# A nanobody against a Kazal-like domain, replacement by replacement

Let's begin with a serine. It sits in a loop of our target, a Kazal-like domain-containing protein from Characiphysae, and offers a binder a small hydroxyl-bearing side chain and a stretch of backbone to pair with. Our binder is a nanobody. Every structure and binding effect here is computed, not measured, and may be mistaken.

The target: MAAAGTGADSSTTPRKAKCENFPDDMCTREYVPLCGSDGLTHSNECILCSDIRKKQQDIMVVKEGECVST

The starting nanobody: QVQLQESGGGLVQAGGSLRLSCAASGRTSSIKNMGWFRQAPGKEREFVATVIWSAGITVYADFVKGRFTLSRDNAKNMVYLQMNSLKPEDTAVYYCGALEKYPNFLKAESYDYWGQGTQVTVSS

Predicted starting complex, target first:
Amino acid sequence: MAAAGTGADSSTTPRKAKCENFPDDMCTREYVPLCGSDGLTHSNECILCSDIRKKQQDIMVVKEGECVST
Amino acid sequence: QVQLQESGGGLVQAGGSLRLSCAASGRTSSIKNMGWFRQAPGKEREFVATVIWSAGITVYADFVKGRFTLSRDNAKNMVYLQMNSLKPEDTAVYYCGALEKYPNFLKAESYDYWGQGTQVTVSS
Repeated sequence: MAAAGTGADSSTTPRKAKCENFPDDMCTREYVPLCGSDGLTHSNECILCSDIRKKQQDIMVVKEGECVST
Repeated sequence: QVQLQESGGGLVQAGGSLRLSCAASGRTSSIKNMGWFRQAPGKEREFVATVIWSAGITVYADFVKGRFTLSRDNAKNMVYLQMNSLKPEDTAVYYCGALEKYPNFLKAESYDYWGQGTQVTVSS
């Protein structure tokens, strides 16, 4: 695995949410956070996909993890 | 009431570098993101890079592929776009944008303030 230039400190590229795997709003409570292009931390992929459908917004994942890490 | 002023554009040879600057003034404490978009003739304004101001997280369009680096000077409310390995395809007017309100910092229509743009021309 070559991780050269991995911007381990904050450089990210957006990806689409994997909503084909989560077609309904029945989500677990697992905390696997994602930072969305809406500036919000979503608790997991399923929750993000539910929000995309409810808000009718094309929210992308801009970071695996919380938007703010302190 | 935020004003944005870009600088640093110009003509450069393919493979060259330019550094764009954007200074924000006015009521800047409400800004949540600052970043860069670009627009080539006959095309829509395209996302290039943005920073989530509170976290310092930089986000880049896929085409950047490590060629551009967004950085900031928090004390001066400035962002910089270091553009390396420039290609003729990078020729565009580059716009600095500032966002106070969500919903989507990857979309130009979400940005509340814009500079007048600075021309970048990459000759082959």

Numbering runs sequentially along each chain, without an antibody scheme. Our serine is target S37, and the binder's CDR3 gathers around it with N104, F105 and L106. CDR2 and the adjoining framework run along target S11 to P14 and also reach target V62, K63, C67 and V68.

Replacements are always in the binder, and target residues are labelled as such. Each mutant is built on and compared with the baseline, the best design so far.

## Y to R at position 102, F to Y at position 105

This mutant's predicted interface is likely worse than the baseline's. In CDR3, Y102 only grazes target D38, while F105 pairs backbones with target S37 and packs against target S37, G39 and V62. The added hydroxyl may suit that spot poorly, but no reliable pose emerges to show it.

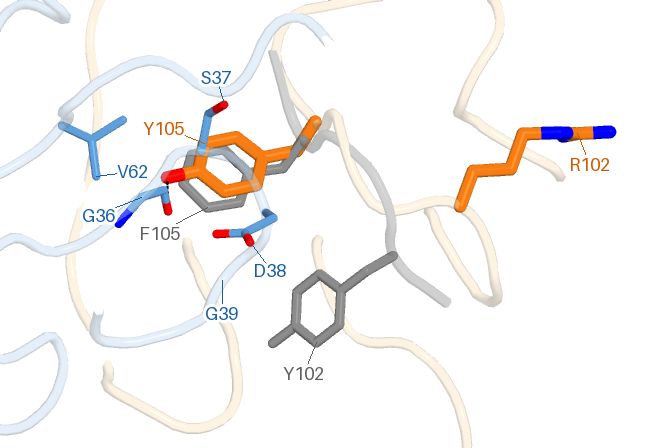
F to Y at 105 and Y to R at 102 near target S37, D38 and V62, with old side chains gray, new ones orange and the target blue. Throughout, dashed lines are the polar contacts of just the one model drawn; the text goes by what most predictions agree on, which may be fewer bonds.

## P to L at position 103, F to L at position 105

With these leucines installed, we expect a roughly equivalent binder. The pose shifts: L105 settles on target P14, L103 brushes target D58 and M60, and N104 loses its hydrogen bonds. New contacts may compensate, with I52 on target S37 and Y102 on target Q57 and D58.

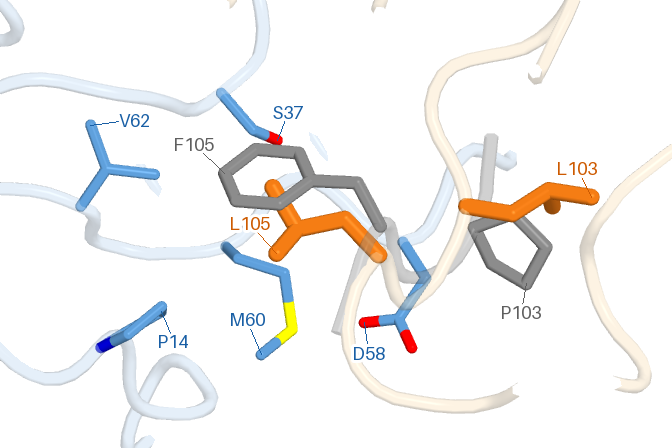
Leucines at 103 and 105 near target P14, S37 and M60, with the old binder laid onto the new pose.

## F to I at position 105, L to F at position 106

This mutant's predicted affinity probably sinks below the baseline. L106 normally nestles among target P14, S37 and M60, where a rigid ring may fit badly. The mutant can't be placed reliably, though, and either replacement could be responsible.

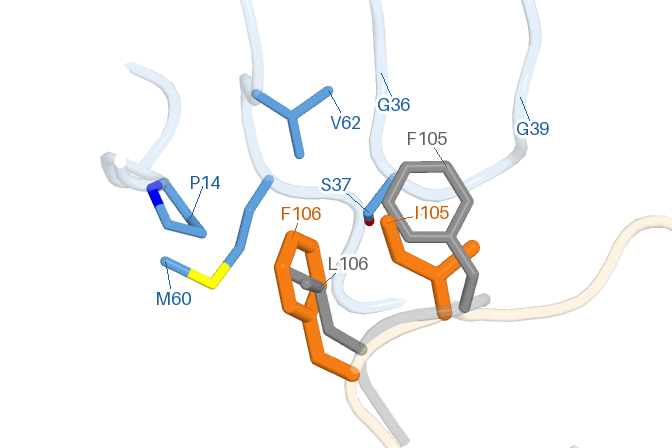
F to I at 105 and L to F at 106, laid onto the earlier pose, near target P14, S37 and M60.

## F to G at position 105, L to R at position 106

The short version: likely worse binding, with no dependable pose. Glycine removes the side chain that lies on target V62, and arginine brings charge to the oily surface of target P14 and M60. Both are plausible costs.

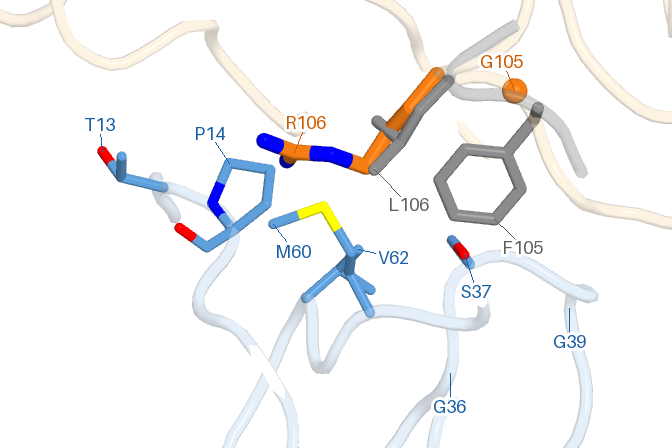
F to G at 105 and L to R at 106, laid onto the earlier pose, near target P14, M60 and V62.

## T to S at position 58, Y to R at position 102

The computed call on this pair is neutral. In CDR2, T58 pairs backbones with target T12, which S58 merely brushes, while N104 gains a backbone bond to target S37. R102 finds no lasting partner, even with acidic target D38 nearby. Since arginine seems tolerated here, suspicion for our first mutant falls on Y105.

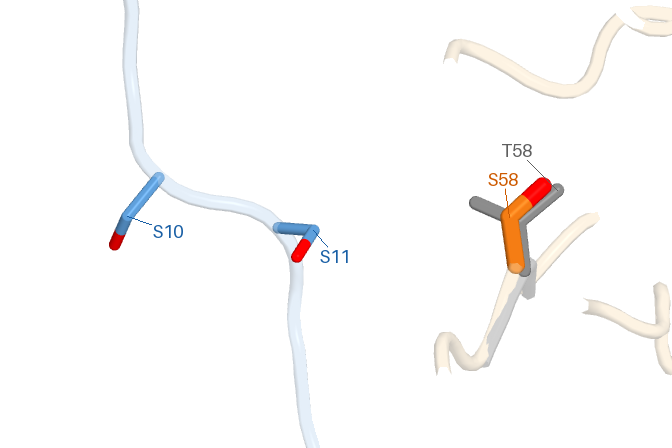
T to S at 58 beside target S10 and S11.

## Y to F at position 102, F to W at position 105

The modelled interface is likely poorer than the baseline's. Position 102 loses only a hydroxyl and has little contact to give up. Tryptophan may be too bulky against target S37, G39 and V62, although we have no trustworthy pose to check.

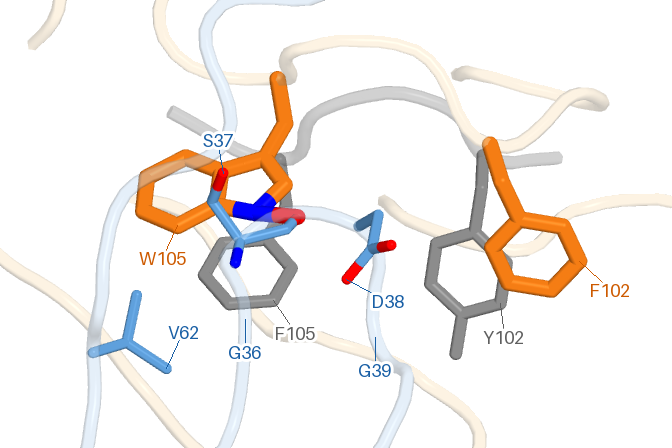
F to W at 105 and Y to F at 102 near target S37, D38, G39 and V62.

## V to M at position 59, F to Y at position 105

With these installed, we predict an inferior binder. V59 in CDR2 rests on target P14 and V62, and methionine is longer and more flexible. But Y105 again accompanies an unresolved pose, so we learn little about methionine itself.

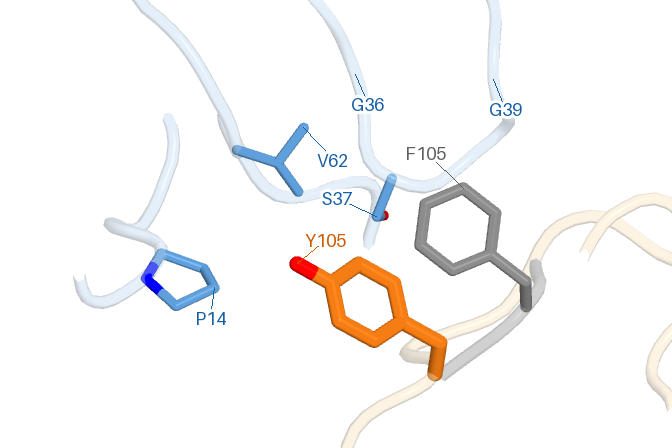
F to Y at 105 near target P14, S37 and V62.

## I to E at position 57, F to A at position 105

Predicted affinity probably falls below the baseline. I57 in CDR2 packs against target K63 and C67. Glutamate could in principle pair with that lysine, but no convincing pose appears. Giving up hydrophobic surface in both loops may simply cost too much.

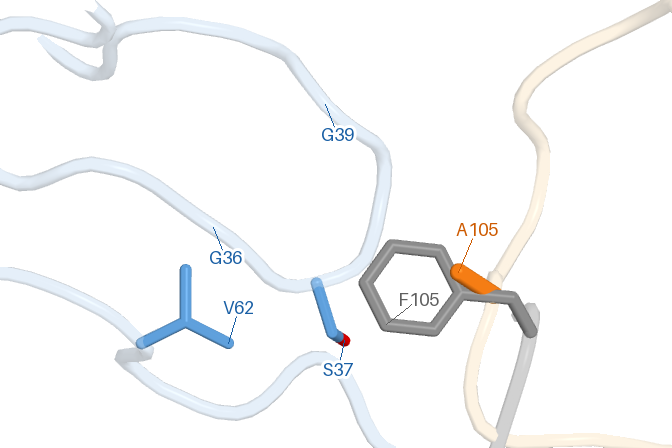
F to A at 105 near target S37, G39 and V62.

## S to A at position 54, V to F at position 59

In brief, binding is likely worse, and the pose is uncertain. S54 in CDR2 has no steady contact to lose. That makes F59 the likelier culprit, perhaps crowding target P14 and V62 where valine sits compactly.

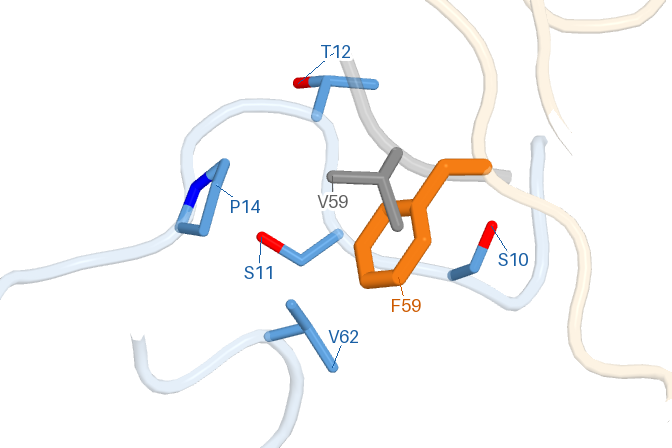
V to F at 59 near target T12, P14 and V62.

## S to Y at position 54, Y to I at position 102

The prediction for this pair is favorable. Where serine holds nothing, Y54 hydrogen-bonds to the backbone of target G39 and packs on target V68, a job suited to a long ring with a polar tip. I102 packs against target D38, which tyrosine only grazes. Either may contribute, and both enter the baseline.

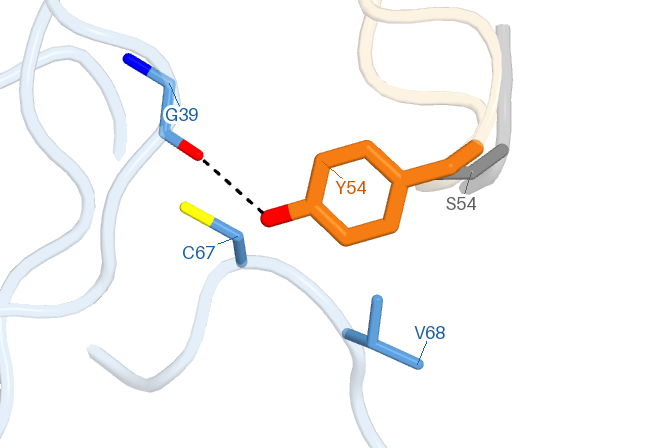
S to Y at 54 near target G39, C67 and V68.

## I to T at position 52, F to P at position 105

The predicted interface is likely far worse than the baseline's, with no credible pose. Proline lacks an amide hydrogen and constrains the chain, which could disrupt backbone pairing with target S37. Threonine also adds polarity in CDR2, where I52 lightly touches target C35 and V62.

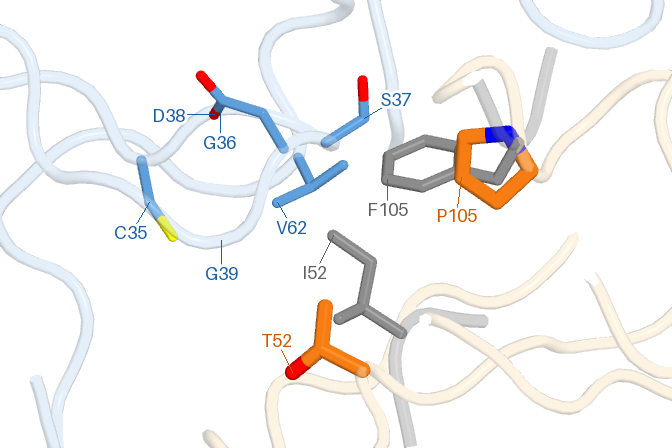
F to P at 105 and I to T at 52 near target C35, S37 and V62.

## P to E at position 103, F to V at position 105

With these installed, we expect a superior binder. V105 keeps the backbone bond and packing with target S37 but gives up target G39 and V62, so the ring is evidently dispensable. E103, like proline, only skims target S37, D38 and Q57. Elsewhere, I57 gains target C35 and T58 loses a hydrogen bond to target S10. These contacts don't clearly explain the gain. Both replacements carry forward.

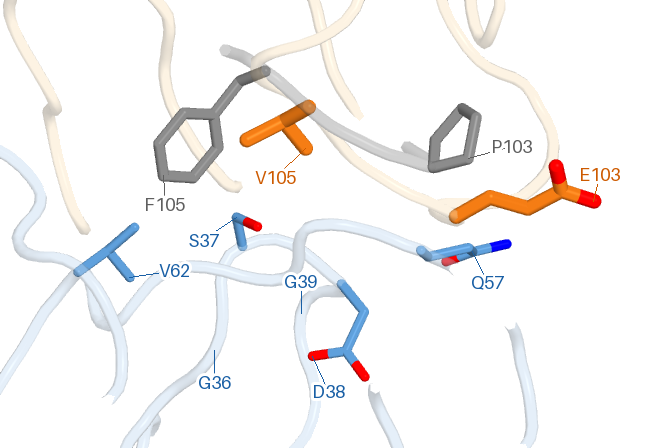
F to V at 105 and P to E at 103 near target S37, D38 and Q57.

## T to V at position 58, S to L at position 110

Predicted affinity probably rises far above the baseline. By now T58 only grazes target T12. V58 packs on target D9 and S11 and pairs backbones with target S10 and T12. V59 gains target T12 too, and framework R72 forms a salt bridge with target D9.

Valine favors extended backbones, so it may help this strand pairing settle. L110 in CDR3 just brushes target Q57, where serine has no steady contact. That points toward position 58 without isolating it, and both replacements join the baseline.

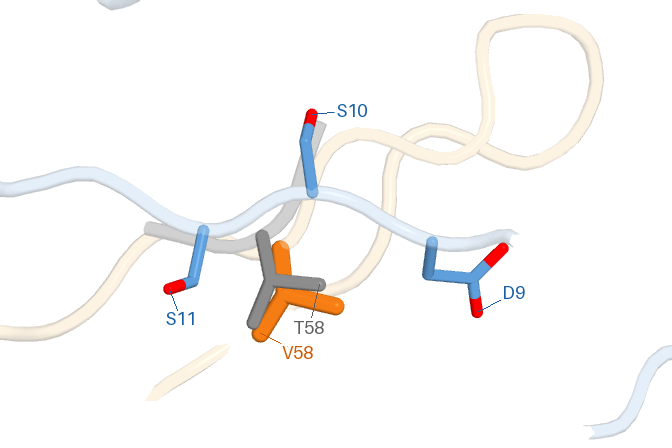
T to V at 58 beside target D9, S10 and S11, with the old binder laid onto the new pose.

## G to D at position 56, I to Y at position 102

The short version: likely no change in binding. The pose does shift. D56 in CDR2 drops glycine's backbone bond to target S10, and V58 loses target D9, S10 and S11. Y102 packs on target G39 and L40 instead of target D38, perhaps offsetting those losses. We keep the baseline.

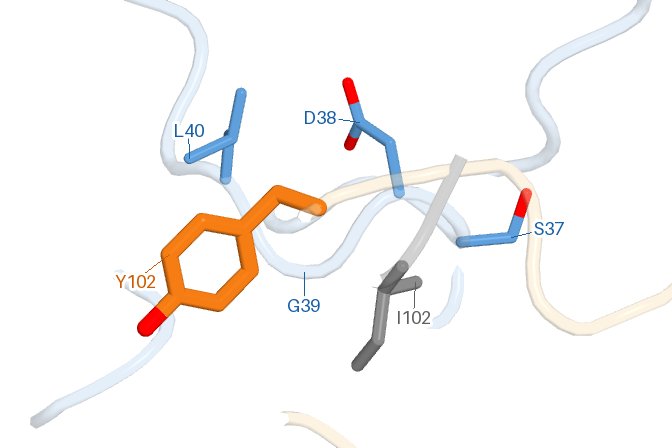
I to Y at 102 near target D38, G39 and L40.

## I to Y at position 57, E to R at position 103

The computed verdict is strongly unfavorable, and the binder adopts a different pose. Y57 keeps target K63 and adds target V62, but loses target C35 and C67, which may suit a compact side chain better. R103 reverses the charge and trades a light touch on target D38 for equally faint ones on target S37, D58 and M60.

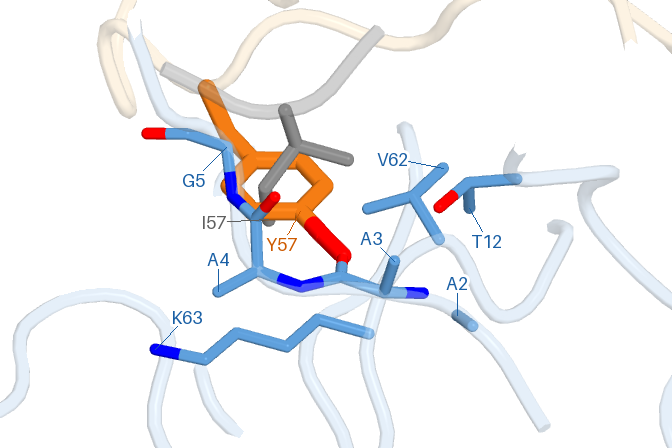
I to Y at 57 near target T12, V62 and K63.

## I to R at position 52, N to Y at position 104

The modelled interface is likely much worse than the baseline's. N104's small amide hydrogen-bonds to target S37 and the backbone of target D58, an arrangement tyrosine is unlikely to copy. Arginine adds bulk and charge where I52 skims target G36, G39 and V62. No firm pose helps us apportion blame.

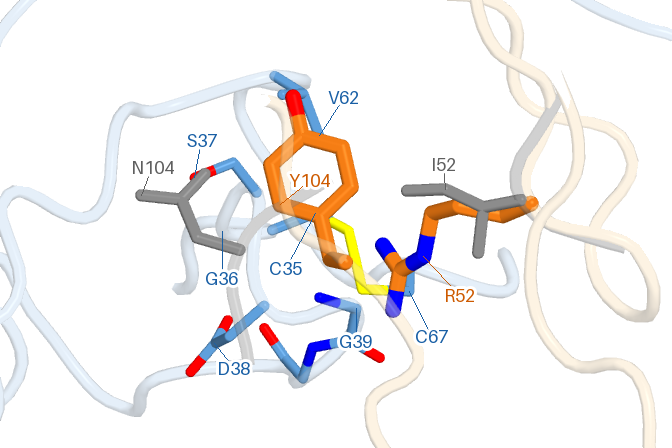
N to Y at 104 and I to R at 52, laid onto the earlier pose, near target S37, G39 and V62.

## G to I at position 56, L to I at position 106

With these isoleucines installed, we predict a far inferior binder. I106 keeps target M60 but loses target P14 and S37 as the pose shifts. I56 forfeits the bond to target S10, and V58 loses target D9, S10 and S11. The D56 mutant shows similar CDR2 losses without a predicted penalty, so leucine's shape at 106 may matter here.

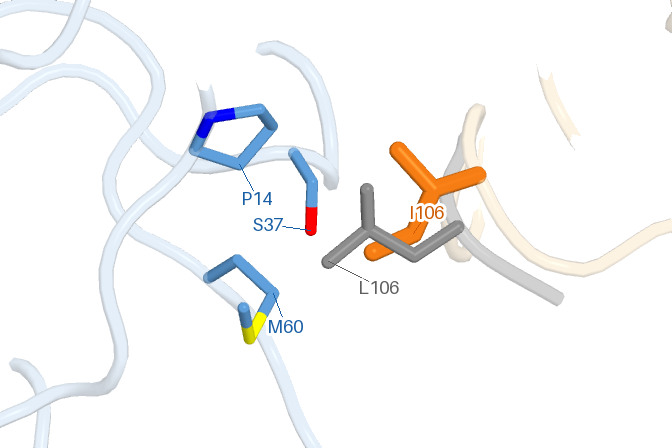
L to I at 106 near target P14, S37 and M60.

## V to L at position 105, L to V at position 106

Predicted affinity probably sinks far below the baseline. As in the earlier L105 mutant, the pose shifts and that leucine leaves target S37 for target P14. V106 retains only target M60, again suggesting that leucine's reach matters. N104 picks up target M60, but G56, I57 and V58 lose target S10, C35 and D9, respectively.

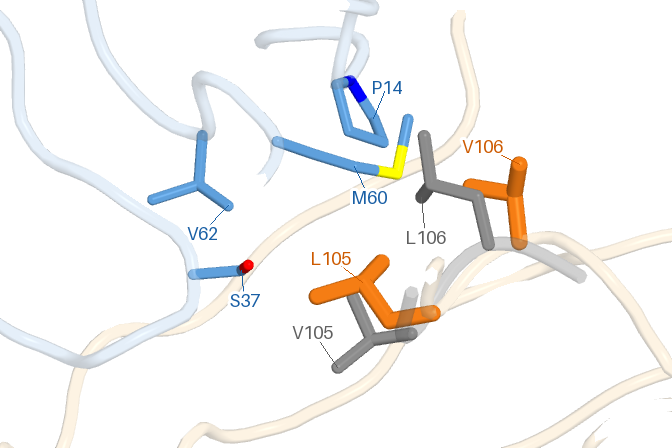
V to L at 105 and L to V at 106 near target P14, S37 and M60, with the old binder laid onto the new pose.

## I to P at position 52, Y to Q at position 54

In short, binding is likely far worse, and no reliable pose is found. Glutamine can hydrogen-bond, but it lacks the ring that rests on target V68 and may not reach target G39. Proline, replacing the lightly touching I52, could distort CDR2 itself.

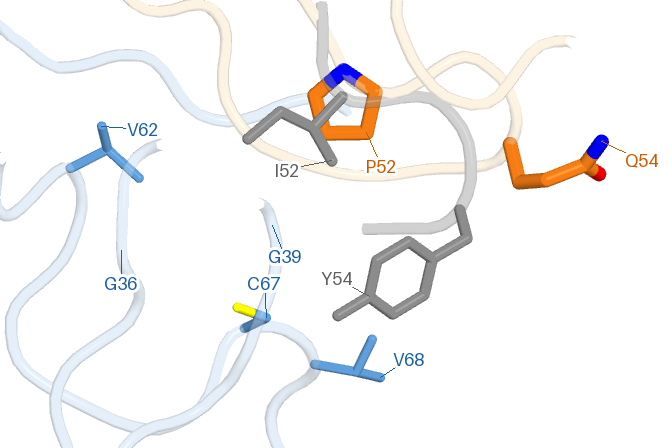
Y to Q at 54 and I to P at 52, laid onto the earlier pose, near target G39, V62 and V68.

## What this target wants

Our best design carries Y54, V58, I102, E103, V105 and L110. It is predicted to bind far better than the start, with a confidently modelled interface.

Its sequence: QVQLQESGGGLVQAGGSLRLSCAASGRTSSIKNMGWFRQAPGKEREFVATVIWYAGIVVYADFVKGRFTLSRDNAKNMVYLQMNSLKPEDTAVYYCGALEKIENVLKAELYDYWGQGTQVTVSS

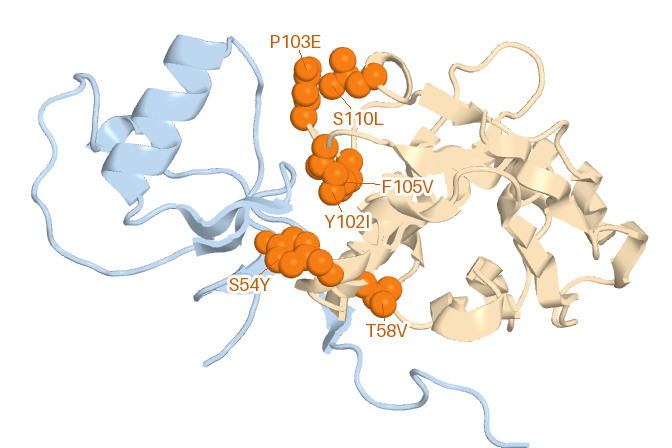
The final complex, with the target pale blue, the binder pale orange and the side chains that differ from the start as orange spheres.

The predictions favor a binder that pairs backbones in two places. Along target S10 to T12, G56, V58 and Y60 supply the hydrogen bonds, with R72 meeting target D9 alongside. At target S37, they favor a compact valine at 105, flanked by asparagine's small amide at 104 and a leucine at 106 that spans target P14, S37 and M60.

Around these anchors, they favor tyrosine at 54 to bridge target G39 and V68, isoleucine at 57 against target C35, K63 and C67, and valine at 59 on target T12, P14 and V62. Position 102 looks more permissive, and 103 and 110 make little contact.

What they disfavor is replacing I52, N104 or L106, enlarging 57 or 59, and putting tyrosine, tryptophan, glycine, alanine or proline at 105. Because replacements always come in pairs, treat each of those warnings as an inference.